# A nanobody against the plasmid pRiA4b ORF-3-like protein

An aspartate lies on a strand of the target, the plasmid pRiA4b ORF-3-like protein of Acholeplasma hippikon, in a site that mixes acidic and hydrophobic side chains. None of the nanobodies described here has been made or assayed, so every structure and outcome is computed.

Target sequence: MNFRLKIEMNNVEEIYPKGLYFVAILPVNITFLQLHKVIMACTNYQDYHQWDFNFNNEFEVKEINKFDLEMRENPFRPGTKFPDLLEAKDTVIKDFFTIMDRFIWISNISGTIQLY

Starting nanobody: QVQLQESGGGLVQPGGSLRLSCAASGSISHYLRMGWYRQAPGKQREQVATIYTAGRTTYADSVKGRFTISRDNAKNTVYLQMNSLKPEDTAVYYCNAKRIDESRKFEESWGQGTQVTVSS

Backbone model:
Amino acid sequence: MNFRLKIEMNNVEEIYPKGLYFVAILPVNITFLQLHKVIMACTNYQDYHQWDFNFNNEFEVKEINKFDLEMRENPFRPGTKFPDLLEAKDTVIKDFFTIMDRFIWISNISGTIQLY
Amino acid sequence: QVQLQESGGGLVQPGGSLRLSCAASGSISHYLRMGWYRQAPGKQREQVATIYTAGRTTYADSVKGRFTISRDNAKNTVYLQMNSLKPEDTAVYYCNAKRIDESRKFEESWGQGTQVTVSS
Repeated sequence: MNFRLKIEMNNVEEIYPKGLYFVAILPVNITFLQLHKVIMACTNYQDYHQWDFNFNNEFEVKEINKFDLEMRENPFRPGTKFPDLLEAKDTVIKDFFTIMDRFIWISNISGTIQLY
Repeated sequence: QVQLQESGGGLVQPGGSLRLSCAASGSISHYLRMGWYRQAPGKQREQVATIYTAGRTTYADSVKGRFTISRDNAKNTVYLQMNSLKPEDTAVYYCNAKRIDESRKFEESWGQGTQVTVSS
């Protein structure tokens, strides 16, 4: 079973004056790490910046590092509410693309992913 | 909306063990996060153990090494195995689950709670 996803990039008009989007047909059982690699391949951006997928600040899916865990234990601002943190290599996309979602990808470049 | 029902609470001596069960009225395979919280009298509710859809678990520092969370998708049940119980583990234990529902909204469900009392 496959998703048909529209992946639309924000703030790219300097390089792509008409905008940049692509439509991908992807198995529902791929991981978010694999989805990230597809986006990198389609956009030809360098894969050296931090990235995540954020779902209404309820879930954050990324390559989890020590800082993510430390910040949740000892937040810079006490009382900060954090989304639930999921590991990108272990989380399949199947359950997430029933809603429109926003991701932050590559140093403040962002986009949206939706069923198309 | 899914209903969560806890069971397995009771009175136990220090050093004893209990296994809590949380039965769901529907499939738990779509829950992105399930877990246990507890609340002692006069205290705020606190996280005890959490299991994520891919099996990653997290625990409160006070229970690490003594408690184990697990899930059985075929039985739609989440378990909390509690070993080496201490009087400070006395609380009402609540089951919790979080998913994306059919209306494309995030849903968080709570059980009614089960009492655990650790006492001589």

The aspartate is target D84. Mutations always refer to the binder, which is numbered sequentially rather than by an antibody scheme. Each trial is built on the running best and compared with it.

## The helix and strands under CDR2 and CDR3

What does I100R do in CDR3? The modelled interaction gets weaker. Binder I100 rests against target F96 and I99, and with arginine there the complex has no reliable pose. A charged group probably suits this hydrophobic helix surface poorly.

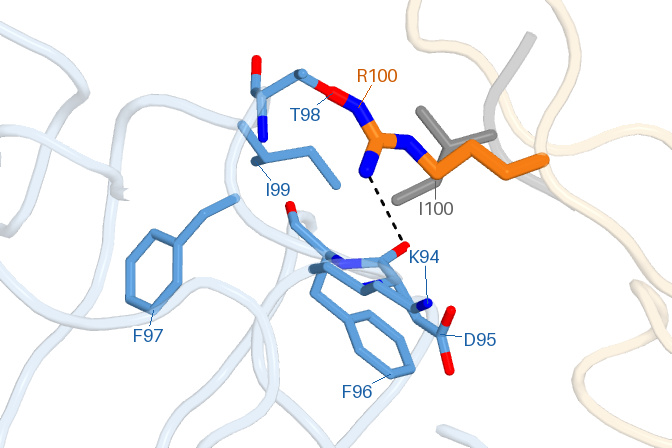
I100R beside target F96 and I99, with the old side chain gray, the new one orange and target residues blue. In every panel, a dashed line is a polar contact in that particular model; the description keeps to bonds found in a majority of the models.

How does Y52N in CDR2 fare? It is a poorer predicted binder. Binder Y52 hydrogen-bonds to target D84 and packs against D84 and L86, while the variant cannot be placed with confidence. Asparagine can also donate a hydrogen bond, but likely lacks the reach and packing surface.

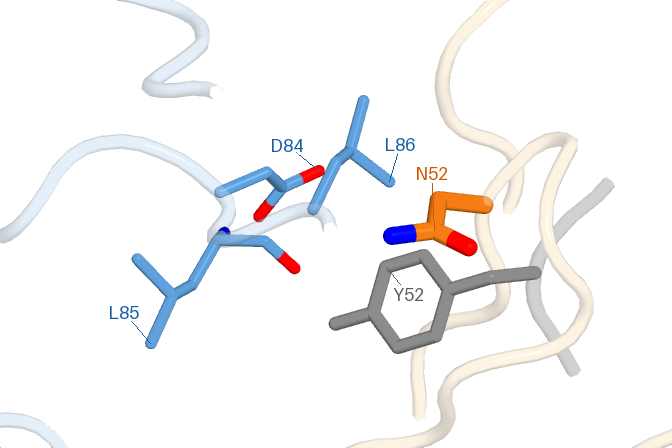
Y52N near target D84, L85 and L86.

What happens with R56W+F106W? The modelled interaction weakens. In CDR2, binder R56 touches target I64 and hydrogen-bonds to the L85 backbone. In CDR3, binder F106 lies over target F55, N56, E58 and F59. No dependable pose emerges, and either bulky tryptophan could be responsible.

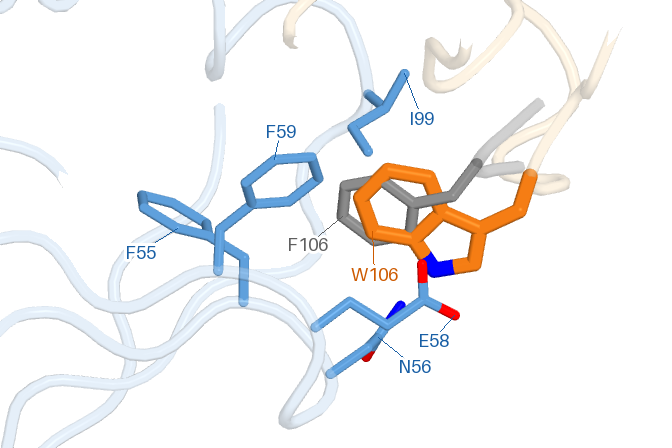
F106W near target F55, N56, E58 and F59.

What is the effect of R104G in CDR3? It gives a better predicted binder and becomes the running best. Arginine packs against target I99, whereas glycine only grazes target T98 and M100, and binder K98 loses its hydrogen bond to the target E58 backbone. These contacts do not explain the gain, though glycine may let the loop settle more easily.

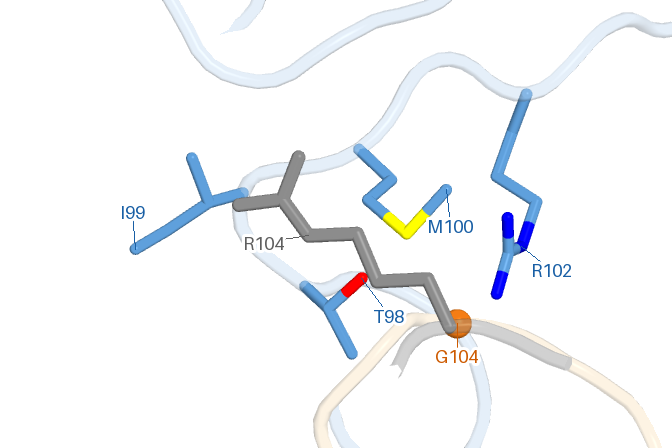
R104G beside target T98, I99, M100 and R102.

And T53I in CDR2? The modelled interaction gets stronger, so the mutation is carried forward. Threonine scarcely reaches target D95, but isoleucine packs against it. The closer fit seems to outweigh the loss of a salt bridge between binder K98 and target D84.

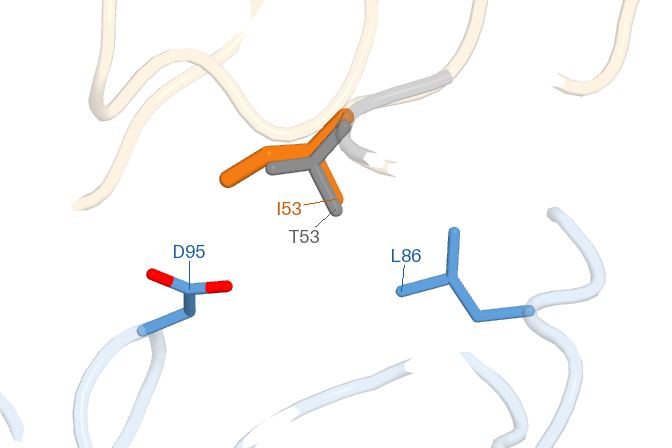
T53I near target L86 and D95.

## The flanks of the site

What comes of R56Q+I100L+E102T? This is a far poorer predicted binder. In the running best, binder R56 packs against target I64 and L85 and bonds to the L85 backbone, binder I100 touches target F96, and binder E102 in CDR3 brushes target I99. The variant has no trustworthy pose to single out a cause.

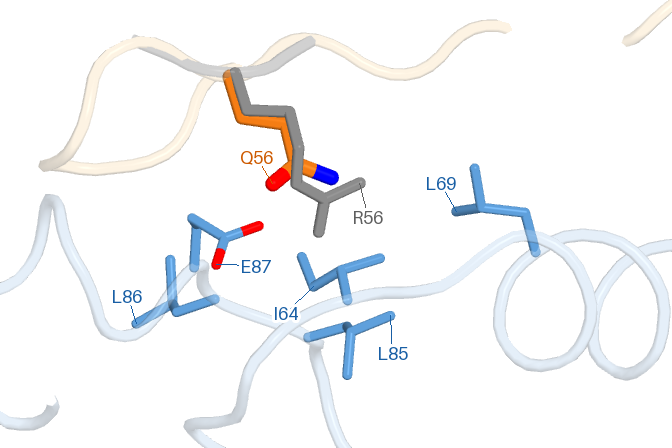
R56Q near target I64, L85, L86 and E87.

How does A54M+G104S compare? The modelled interaction gets much weaker. Binder A54 in CDR2 sits against target D90, and binder G104 skims target I99 and M100. With both enlarged, the binder's placement becomes uncertain. Crowding or lost loop freedom is plausible, but the effects cannot be separated.

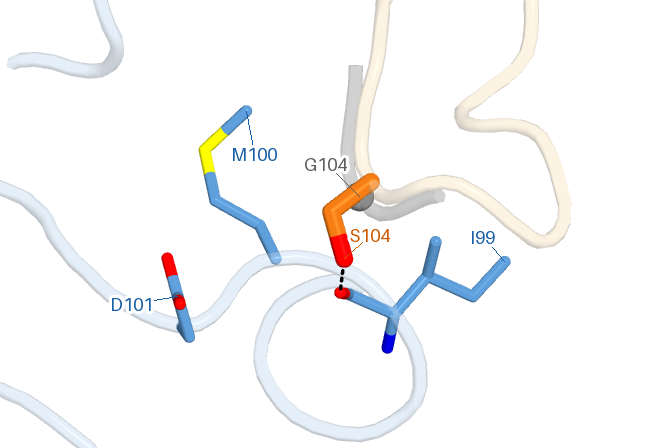
G104S beside target I99, M100 and D101.

What does R56Y+D101T change? It makes a much poorer predicted binder, with no convincing pose. Binder D101 in CDR3 makes only glancing contact with target I99, while binder R56 bonds to the target L85 backbone. Losing that bond may matter, although the aspartate could also be shaping its own loop.

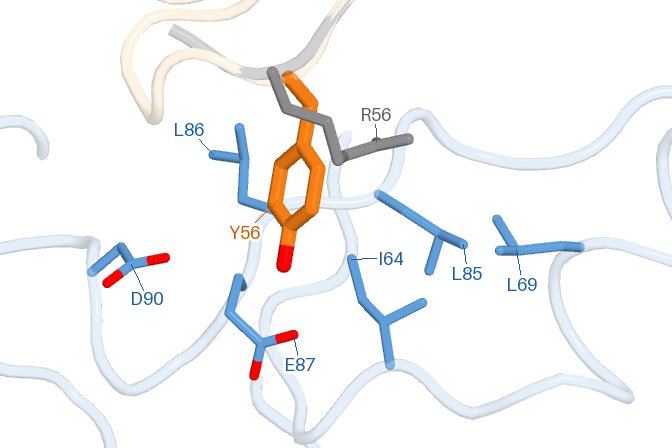
R56Y laid onto the earlier design's pose, near target I64, L85 and E87.

Where does I100L+E102T+F106P lead? The modelled interaction strengthens, and all three mutations join the running best. Binder position 100 shifts from target F96 to E58 and F59. Binder P106 keeps the phenylalanine's contact with target E58 but gives up F55 and F59, and binder T102 stays peripheral. Binder K98 regains its salt bridge with target D84, and the binder G104 backbone now hydrogen-bonds to target N56.

CDR3 appears to have reseated. The earlier R56Q+I100L+E102T shares two of these mutations, so their value probably depends on what accompanies them.

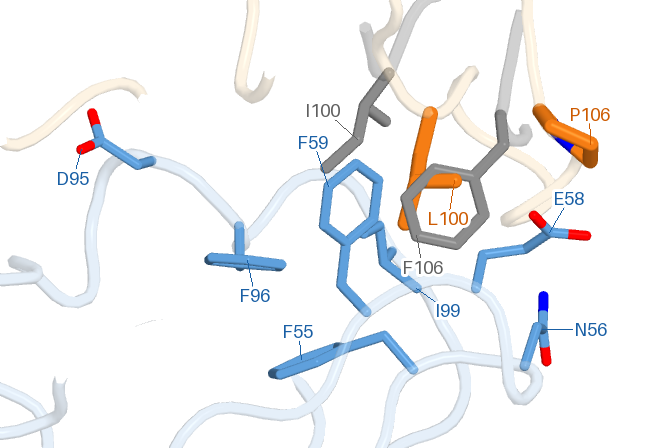
I100L and F106P near target F55, E58, F59 and F96.

What does R56Q do alone? The result is a poorer predicted binder. Glutamine hydrogen-bonds to the backbone of target L85 and E87 and touches L86, but gives up arginine's packing against I64 and L85. The new contacts apparently do not repay that loss here.

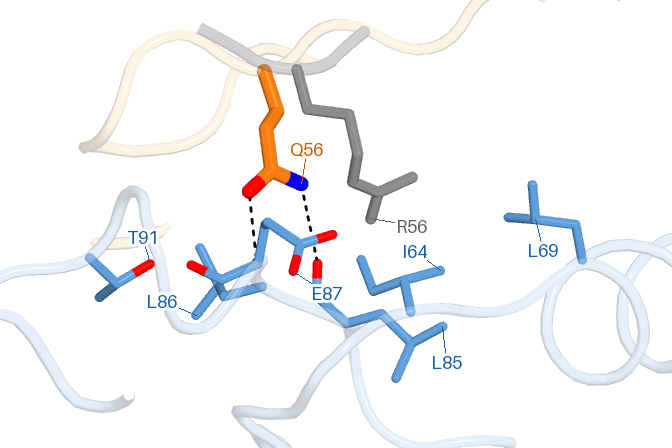
R56Q near target I64, L85, L86 and E87.

## Around the acidic strands

How does R33K+Y52R+K105T turn out? The modelled interaction is far weaker. In CDR1, binder R33 forms a salt bridge with target D84 and packs against F59. Binder Y52 also bonds to target D84, and binder K105 in CDR3 just brushes target N56. The variant yields no reliable pose, which suggests that positive charge near the aspartate is not enough without the right geometry.

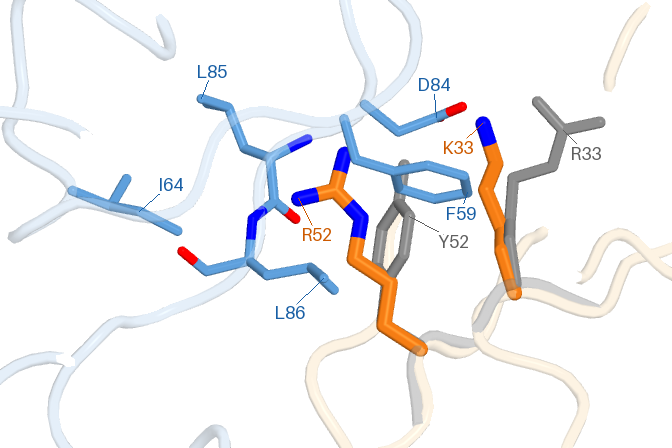
Y52R and R33K laid onto the earlier design's pose, near target F59, D84 and L86.

What follows from R33D? It is a poorer predicted binder, and it adopts a different pose. The salt bridge to target D84 and the packing against F59 are gone, leaving binder D33 in faint contact with target Y16. Repulsion between the aspartates is a likely reason.

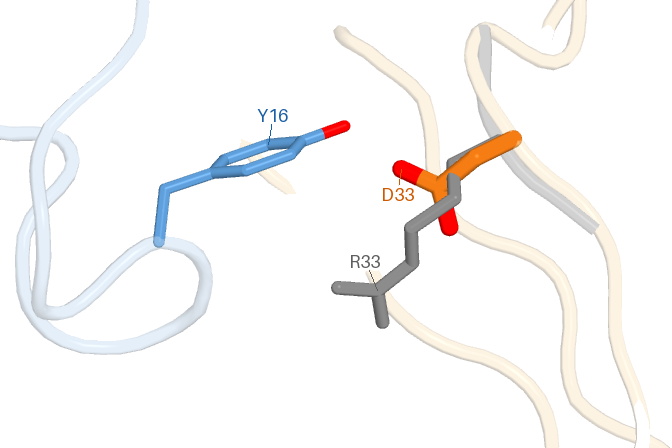
R33D near target Y16, with the old binder laid onto the new pose.

What about Y52F+K98T+L100F? The modelled interaction weakens sharply, and the pose is unresolved. Phenylalanine at binder 52 lacks the hydroxyl that bonds to target D84. Threonine at binder 98 in CDR3 cannot make lysine's salt bridges to target E58 and D84. Binder position 100 also grows where it meets target E58 and F59. The polar losses are plausible causes, but none is isolated.

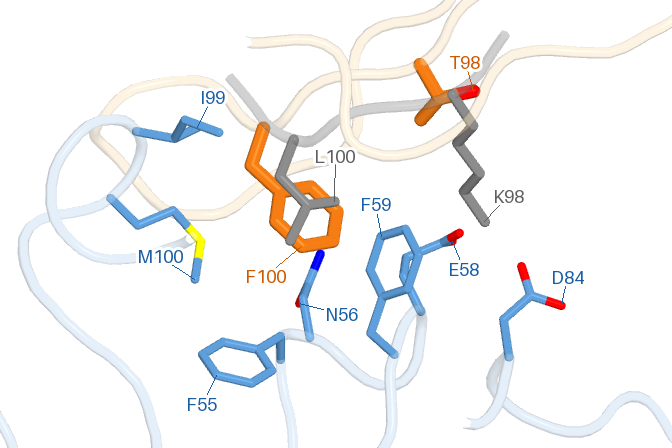
L100F and K98T near target E58, F59 and D84.

How does R56W+T102H perform? It is a far poorer predicted binder. Tryptophan still packs against target I64 and L85 but loses the hydrogen bond to the L85 backbone. Histidine, like threonine, only grazes target I99 and M100, and now D101 too. The missing bond may contribute, though the contacts hardly explain so large a drop.

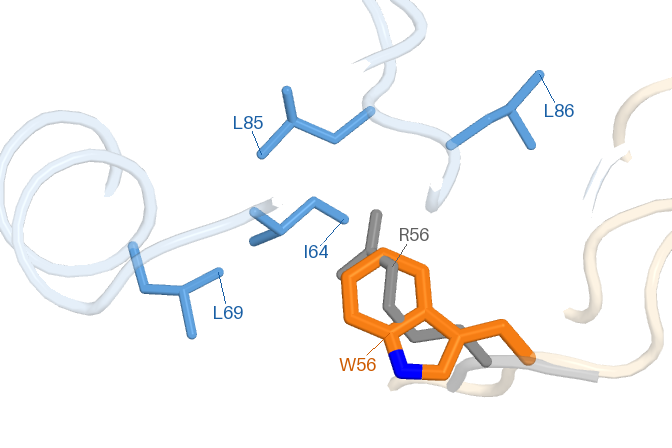
R56W near target I64, L69, L85 and L86.

## The loop beside the strand, and the central patch

What does A54N+R56Q bring? The modelled interaction gets stronger, and the pair enters the running best. Where alanine touches target D90, asparagine packs against L86 and T91 and hydrogen-bonds to T91. Glutamine again trades arginine's packing for bonds to the backbone of target L85 and E87. Since R56Q alone weakens the same parent in the model, A54N makes the difference, though whether it needs the glutamine is untested.

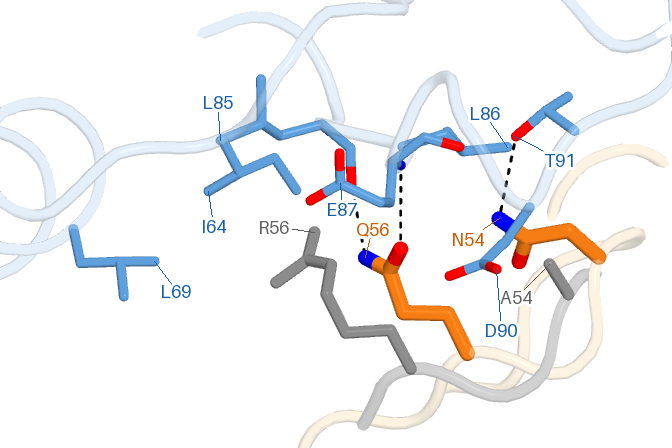
R56Q and A54N near target L85, L86, E87, D90 and T91.

How does K98R+L100F fare? This variant is a poorer predicted binder. Arginine keeps the salt bridges to target E58 and D84, but loses lysine's packing against E58 and F59 and comes close to the positive target K81. Phenylalanine adds target F55 to leucine's contacts. Charge repulsion could outweigh that addition, although the ring itself may be unfavorable.

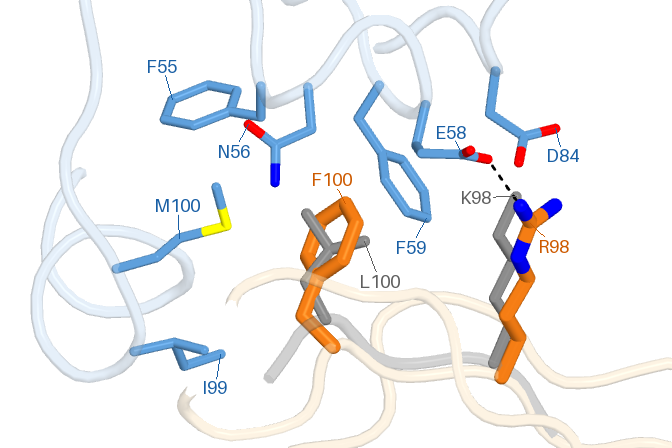
L100F and K98R near target F55, E58, F59 and D84.

What is the effect of Y52R+G104D? The modelled interaction gets weaker. Arginine forms a salt bridge with target D84, bonds to the L85 backbone and still touches L86, but loses tyrosine's packing against F59 and D84. Binder D104 keeps the backbone bond to target N56 and packs against N56 and M100, while binder L100 gains target F55. The added contacts may not make up for losing tyrosine's ring or glycine's flexibility.

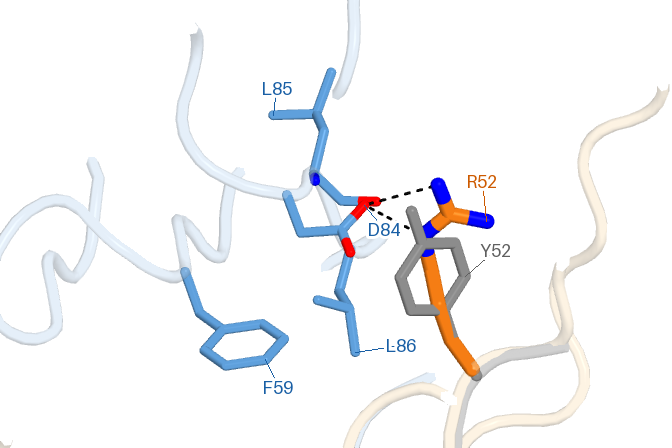
Y52R near target F59, D84, L85 and L86.

What happens with L32I+R33M+N54G? The outcome is a much poorer predicted binder, whose position on the target is uncertain. Binder L32 in CDR1 packs against target F59 and F96, and isoleucine changes that shape. Methionine cannot form the salt bridge to target D84, nor glycine the side-chain bond to target T91. Any of these could contribute.

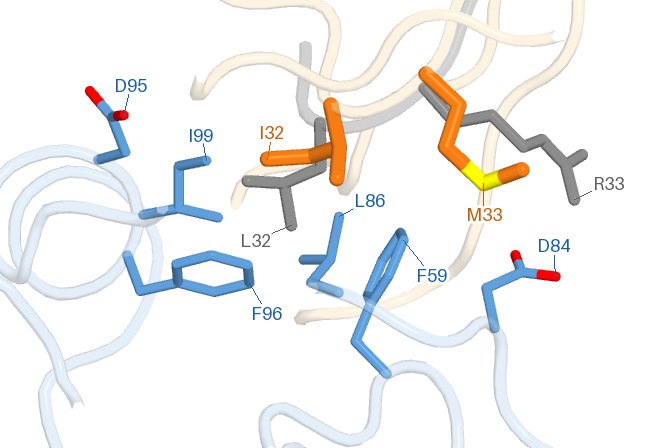
L32I and R33M near target F59, D84 and F96.

## The interface as a whole

The overall best carries T53I+A54N+R56Q+I100L+E102T+R104G+F106P. It is a far better predicted binder than the start, and its interface is modelled with confidence.

Its sequence: QVQLQESGGGLVQPGGSLRLSCAASGSISHYLRMGWYRQAPGKQREQVATIYINGQTTYADSVKGRFTISRDNAKNTVYLQMNSLKPEDTAVYYCNAKRLDTSGKPEESWGQGTQVTVSS

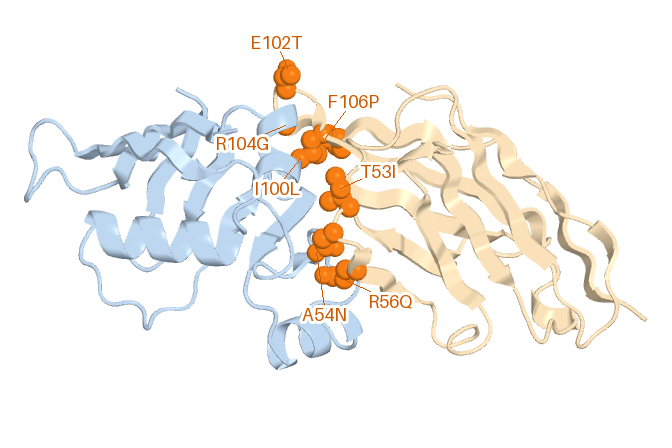
The whole final complex, with the target pale blue, the binder pale orange and side chains that differ from the start as orange spheres.

The predictions favor a binder that meets the target's acids while covering target F59. Binder R33 and K98 pair with target D84, K98 also pairs with target E58, and binder Y52 adds a hydrogen bond to D84. All three pack against target F59, as do the leucines at binder 32 and 100.

Around this center, the models prefer isoleucine at binder 53 against target D95, and neutral amides together at binder 54 and 56 for target T91 and the L85 and E87 backbone. In CDR3 they favor glycine at 104, with proline at 106 as part of a combination.

They disfavor an acid at binder 33, asparagine at 52 and arginine at 100. Aromatic rings at binder 56 or 100, and any replacement of binder K98, also fare poorly in the models, though these appear only alongside other mutations.